Mutations in a nanobody directed at MazF

A cysteine in the last helix of the bacterial toxin MazF lay within the site examined here, which also took in the tail of the chain and a separate loop leading into a strand. The binder was a 118-residue nanobody (VHH). All structures and outcomes below are model predictions, and none comes from an experiment.

Target sequence: MSLPYHPKQGAIVICDFKGFVPPEMVKRRPAVIVSPRMRKREGLCTIVPLSTTPPKDIEAYHYKLFIDPVLPEPYNAEFHWVKADMVYTVSLDRLYLPFCGKDQGKRMYDKRIISRDDLVNIQQCILAGLGINA

Starting nanobody: QVQLVESGGGLVRPGGSLRLSCAASGSLLSNFVVGWYRQAPGKQRELVARIFPLGGTDYADSVKGRFTISRDNAKNAVYLQMNSLKPEDTAVYYCNAIKVGPDGEKYWGQGTQVTVSS

Backbone model:
Amino acid sequence: MSLPYHPKQGAIVICDFKGFVPPEMVKRRPAVIVSPRMRKREGLCTIVPLSTTPPKDIEAYHYKLFIDPVLPEPYNAEFHWVKADMVYTVSLDRLYLPFCGKDQGKRMYDKRIISRDDLVNIQQCILAGLGINA
Amino acid sequence: QVQLVESGGGLVRPGGSLRLSCAASGSLLSNFVVGWYRQAPGKQRELVARIFPLGGTDYADSVKGRFTISRDNAKNAVYLQMNSLKPEDTAVYYCNAIKVGPDGEKYWGQGTQVTVSS
């Protein structure tokens, strides 16, 4: 059900934000893993969530991520806005791979890693949201 | 106050090239996410390319491989090299700068016309 291990940096996962308080995320949403595995800090992962709702004004911390082929339903939009101003460190117990259905009785999952260019741009957006510049 | 002045627009045939420049006064662009937006008649303004303070770049899918954004901090300027231009690239191109930080101050240039036609 939840992930048994820290996913690779840049993996697309589903995060269950149940129990958070608005205006935090409170629903299940796709997210990108932005932290590497930290051997001295197990069971936690830092993520940024995705949304299909466009921002009214593009800010320095907004990034439009194209996802092709699309994720499984209900997350099957061609593009998602990375909310790099919403950096979360969450338990692995909140994280799941997108379920792709069954093939010959075997459960299949989307194990996609975003491109290095996308990951670098997301990291730049996180820095911008934190007010960090060169 | 930051002022942005675009230059380099013009009329070009399909397949041609143009280089847009955005020069800033009043502040150093090194602290800004600087981007080029374009707006064609009857369409919404769209992001074309961005460059971040640490050098990351971001492109619209429609221009990837054809356009290159770059920054020259010594000249306090940002450039958009536009190659393999298509009629669909016809638009007013605007320079935009968003200051990194809590207030997110935004500045826009006046725009420069790019027309791609036979």

Residues are numbered sequentially along each chain, not by an antibody scheme. Every mutation was in the nanobody, and each candidate was built from and compared with the parent, the best design up to that point.

1. R50H changed a CDR2 arginine that hydrogen-bonded to the backbone of target H62. Computed binding went down, and the starting design remained the parent. The candidate could not be placed reliably on the target. Histidine is shorter and usually uncharged, so it probably could not supply the same bond.

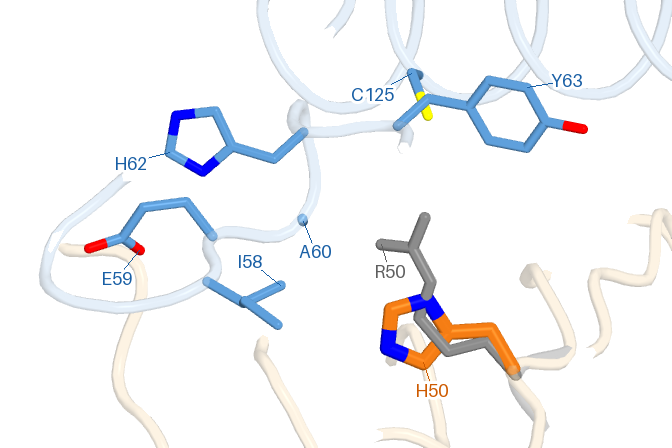
R50H laid onto the parent's pose near target E59, H62 and Y63, with the old side chain gray, the new one orange and target residues blue. Here and below, any dashes link polar atoms that lie close in one sampled model; the text follows the consensus of the predictions, so the two can differ.

2. G101L added a side chain in CDR3, where glycine had only grazed target A128 and G131. The mutation was predicted to be deleterious and was dropped. No dependable pose emerged. Leucine may have lacked room, or the loop may have needed the flexibility of glycine.

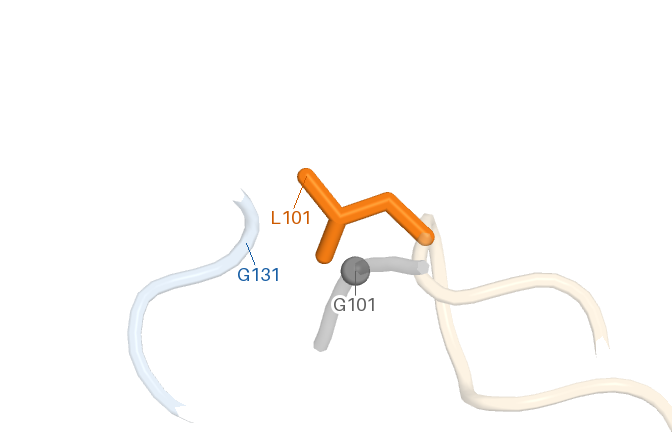
G101L beside target G131.

3. D58W replaced a CDR2 aspartate that rested against target Y63. The modelled interface improved, and this candidate became the parent. Tryptophan lay against both Y63 and K64 of the target and hydrogen-bonded to the K64 backbone. Binder F52 also reached target N121 and binder L54 gained a backbone hydrogen bond to target Q124, although binder P53 lost touch with target N133. The broad indole ring, with its NH donor, probably suited this strand better than a small carboxylate.

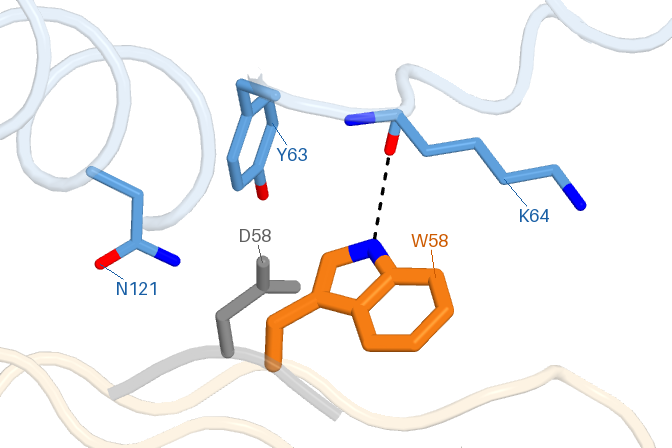
D58W with target Y63, K64 and N121.

4. I98V shortened a CDR3 isoleucine in contact with target E59 and A60. Computed binding fell, so isoleucine was kept. Valine touched only A60, and binder K106 lost its hydrogen bond to the backbone of target I58. In this parent, nothing appeared to make up for those losses.

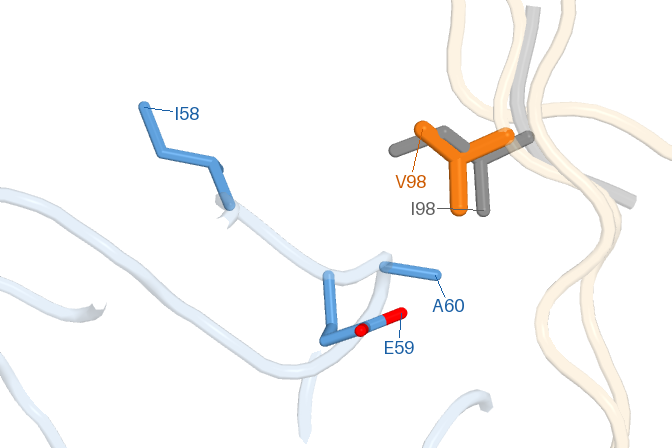
I98V beside target I58, E59 and A60.

5. N31P, F52R and V100T altered all three CDRs. In the parent, N31 brushed target N133, F52 lay against target Y63, N121, Q124 and C125, and V100 met target A128, G131 and N133. The combination was predicted to be beneficial and was carried forward whole. P31 still only brushed N133. R52 stayed against Q124 and C125 while hydrogen-bonding to the backbones of target A60 and A134, and T100 kept the A128 contact while hydrogen-bonding to N133. Binder P53 now met target N133 and A134, and binder G56 gained a backbone bond to Q124. Arginine may have helped by linking the target's loop to its tail, but no mutation could be credited alone.

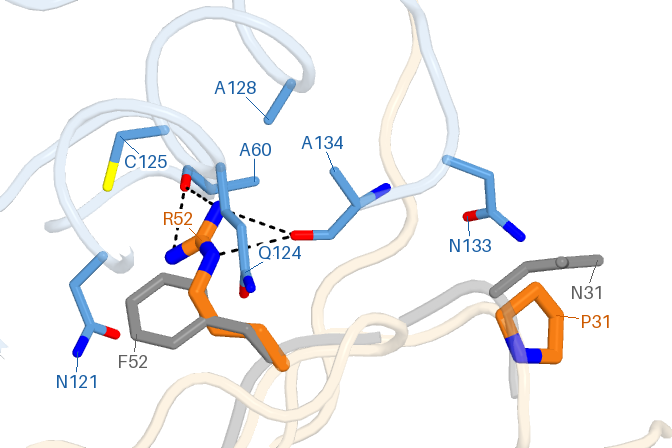
F52R and N31P with target A60, Q124, C125, N133 and A134.

6. P53M, G55D and W58Y were combined in CDR2. P53 had rested on target N133 and A134, G55 had scarcely met target Q124, and W58 had covered target Y63 and K64 and bonded to the K64 backbone. Computed binding dropped sharply, and the parent was retained. With no trustworthy pose, the loss could not be divided among the stiff proline, the flexible glycine and the large indole that had been removed.

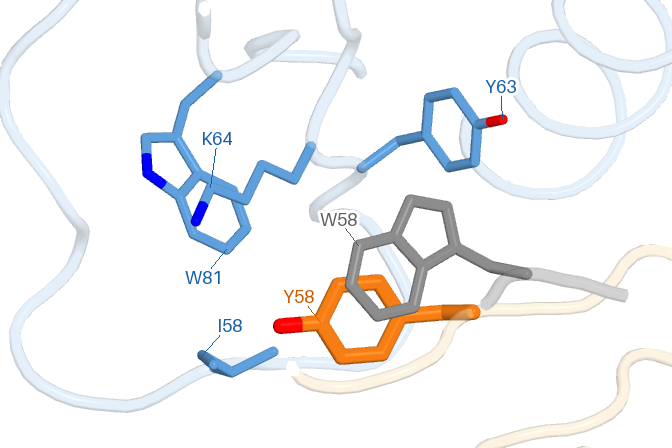
W58Y near target Y63, K64 and W81.

7. T100D placed a charge in CDR3, where threonine touched target A128 and hydrogen-bonded to target N133. This was predicted to be strongly deleterious and was rejected. The binding position was left uncertain. Since valine and threonine had both been accommodated, the spot probably favored a compact, uncharged side chain over a carboxylate that is costly to bury.

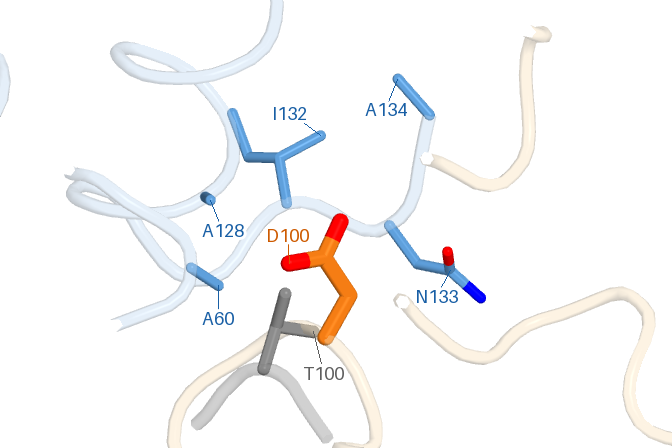
T100D near target A128, N133 and A134.

8. R52N, I98A and T100V were made together. R52 had bridged the backbones of target A60 and A134 while lying against target Q124 and C125, I98 had met target E59 and A60, and T100 had engaged target A128 and N133. The modelled interface deteriorated severely, leaving the parent in place. No credible pose was obtained. Valine had occupied position 100 before, so the shorter side chains at 52 and 98 were the likelier causes, though this remained an inference.

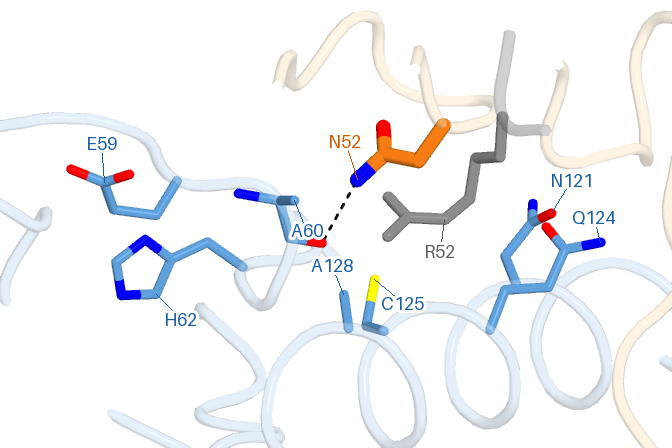
R52N among target A60, Q124 and C125.

9. P53M was made alone, replacing the proline against target N133 and A134. Computed binding went down steeply, and proline stayed. Methionine touched the same residues, while binder D103 came close to the like-charged target E59. That repulsion and a less rigid CDR2 may both have contributed. The mutation alone could have accounted for much of the loss in candidate 6.

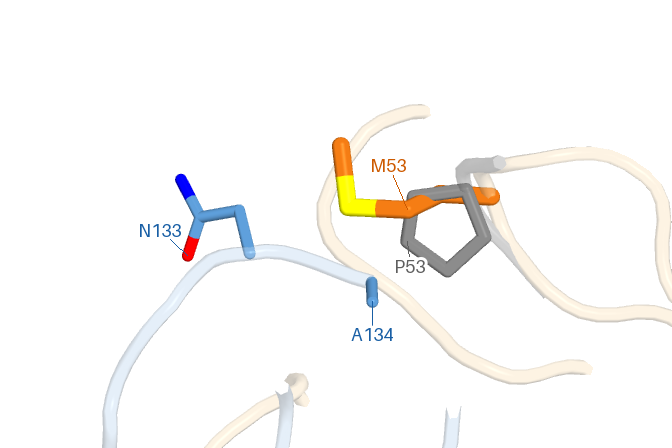
P53M beside target N133 and A134.

10. G56T, W58E and T100F changed a glycine whose backbone bonded to target Q124, the tryptophan on target Y63 and K64, and the threonine at target A128 and N133. The set was predicted to be highly deleterious and was discarded. Its placement on the target was unresolved. A constrained CDR2 backbone, loss of the aromatic surface and crowding at position 100 were all plausible but inseparable causes.

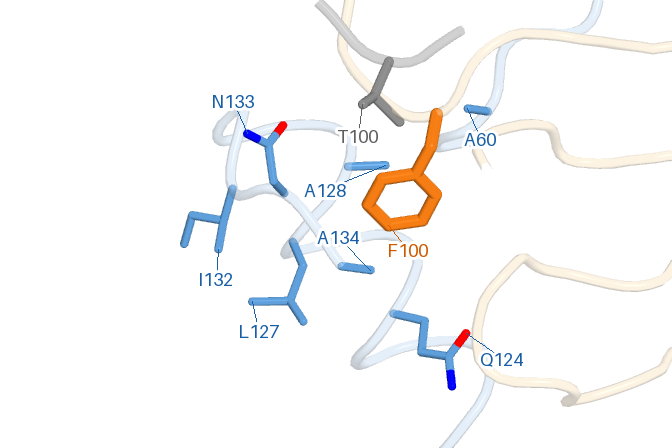
T100F near target A128, N133 and A134.

11. K106Y replaced a CDR3 lysine that formed a salt bridge with target E59 and a hydrogen bond to the backbone of target I58. The predicted effect was neutral, and the parent was unchanged. Tyrosine lay against E59 and hydrogen-bonded to it, while binder T100 moved its hydrogen bond from target N133 to the backbone of target A128. Ring contact and an uncharged bond apparently compensated for the lost ion pair.

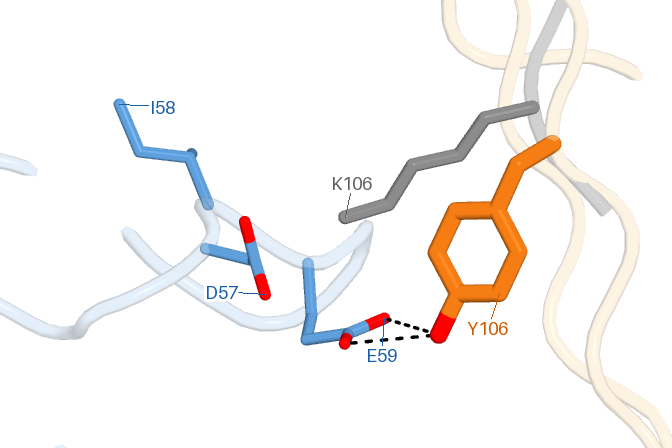
K106Y beside target D57, I58 and E59.

12. L54F enlarged a CDR2 leucine that touched target Q124 and A134 and bonded to Q124 through its backbone. Computed binding stayed about level, so leucine was retained. Phenylalanine preserved these interactions and also reached target L127. There seemed to be room for a ring, but the added contact brought no clear predicted benefit.

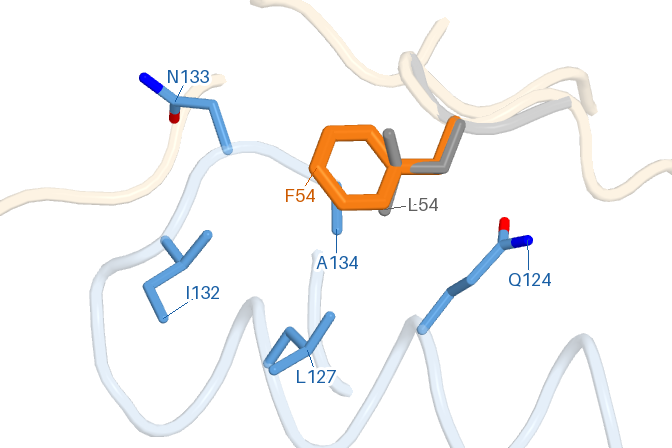
L54F with target Q124, L127 and A134.

13. I98V was made again, now in the parent carrying P31, R52 and T100, where isoleucine still met target E59 and A60. Computed binding went up, and the candidate became the parent. As before, valine touched only A60 and binder K106 lost its bond to the target I58 backbone. This time, however, K106 gained a salt bridge with target D57, and binder T100 switched its bond from target N133 to the backbone of target A128. The smaller residue may have let CDR3 settle differently in this background, which would explain the contrast with candidate 4.

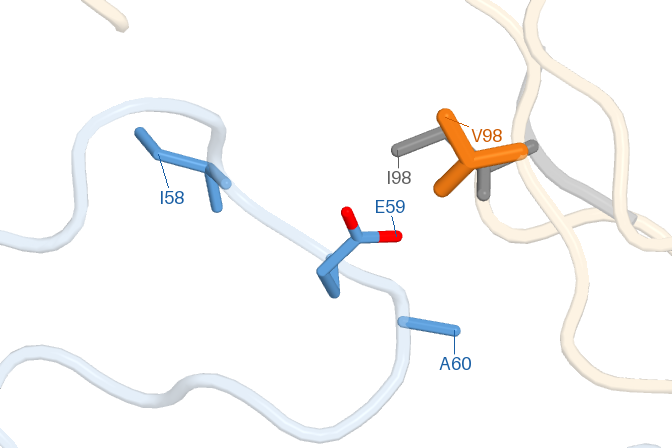
I98V in the later parent, beside target I58, E59 and A60.

14. P53S exchanged the proline on target N133 and A134 for a small polar residue. The modelled interface deteriorated, and the mutation was not adopted. Serine kept the A134 contact and added a hydrogen bond between the two backbones there, but no longer touched N133. Taken with P53M, this suggested that the ring's shape and rigidity mattered more than an extra bond.

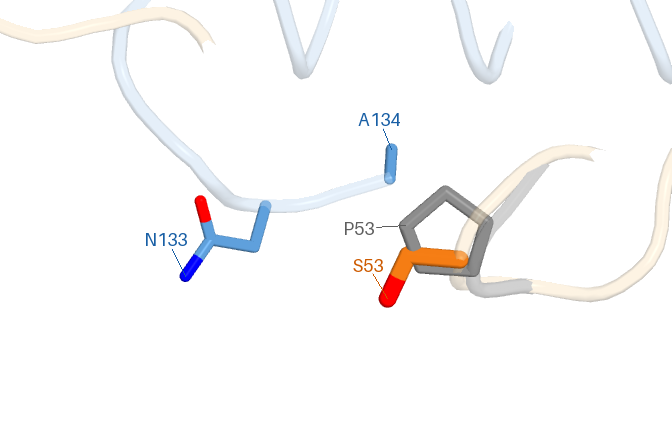
P53S beside target N133 and A134.

15. R50Y replaced the arginine that by now hydrogen-bonded to the backbones of target E59 and H62. A large drop in computed binding followed, and arginine was kept. Tyrosine made only glancing contact with target Y63 and N121. Binder V33 and L47 lost touch with target A60 and I58, respectively, and binder W58 lost its bond to target K64. New interactions from binder T100 and K106 did not compensate. Like histidine, tyrosine probably could not match the reach and hydrogen-bond donors of arginine.

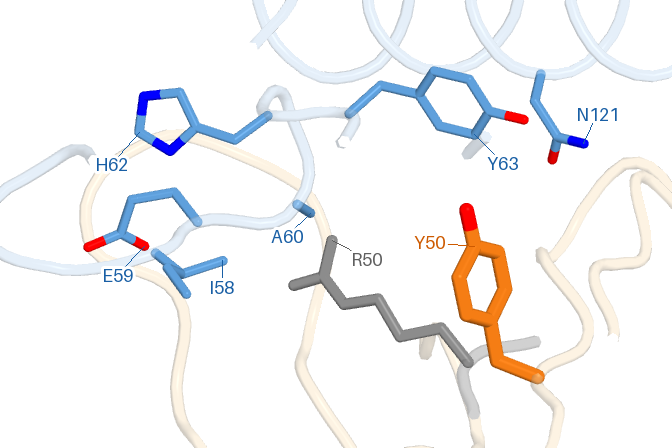
R50Y near target E59, H62, Y63 and N121.

16. L54I substituted an isomer for the leucine that touched target Q124 and A134 and made a backbone bond to Q124. It was predicted to be strongly deleterious and was set aside. Isoleucine retained both contacts but lost the bond. Binder P31 also parted from target N133, while binder R52 came to rest against A134. Unlike leucine and phenylalanine, isoleucine branches next to the backbone, which may have disturbed the loop's conformation.

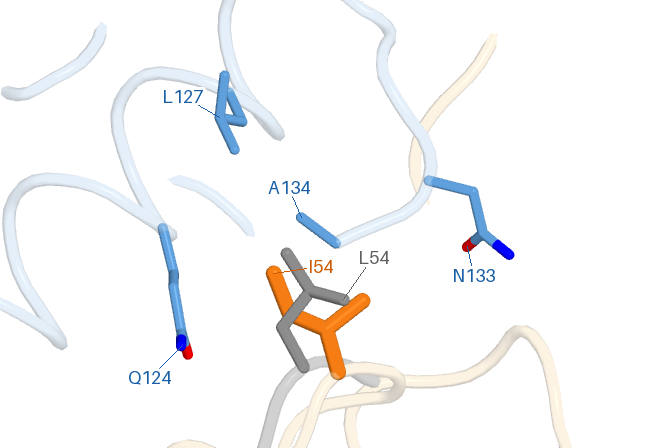
L54I with target Q124, L127 and A134.

17. G56P changed the CDR2 glycine whose backbone hydrogen-bonded to target Q124. Computed binding declined steeply, and the parent stood. The candidate had no well-defined position on the target. Proline lacks a backbone NH and restricts backbone angles, so it probably could not adopt the glycine's geometry against the helix.

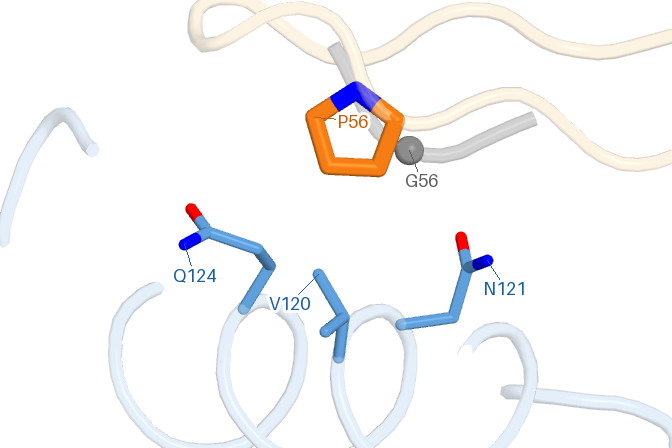
G56P near target V120, N121 and Q124.

The best design was candidate 13, which carried N31P, F52R, D58W, I98V and V100T. Its computed binding was far above that of the starting design, and its interface was predicted with confidence.

Final nanobody: QVQLVESGGGLVRPGGSLRLSCAASGSLLSPFVVGWYRQAPGKQRELVARIRPLGGTWYADSVKGRFTISRDNAKNAVYLQMNSLKPEDTAVYYCNAVKTGPDGEKYWGQGTQVTVSS

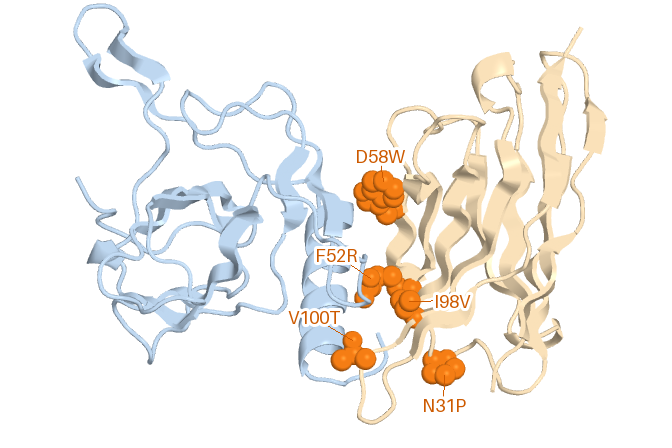
The final complex, with the target pale blue, the binder pale orange and the side chains that differ from the start as orange spheres.

Overall, the predictions favored a binder whose CDR2 carried most of the interface, largely through hydrogen bonds involving backbone atoms. The preferred side chains were arginine at 50 for the backbone of target E59 and H62, and tryptophan at 58 for target Y63 and K64. Arginine at 52 spanned target A60 and A134, although it was never assessed alone. Against the target's last helix and tail, the favored loop had proline at 53, leucine or phenylalanine at 54 and glycine at 56, with backbone bonds from binder 54, 56 and 57 to target Q124 or N121.

In CDR3, the predictions favored a compact, uncharged residue at 100 near target A128, and lysine or tyrosine at 106 facing target E59. Position 98 suited a branched aliphatic residue against target A60, its best size depending on the surrounding mutations. Binder V33 and framework Y37 and L47 added nonpolar contact with target A60 and I58. The predictions disfavored rings at 50, methionine or serine at 53, isoleucine at 54, proline at 56, aspartate at 100 and leucine at 101.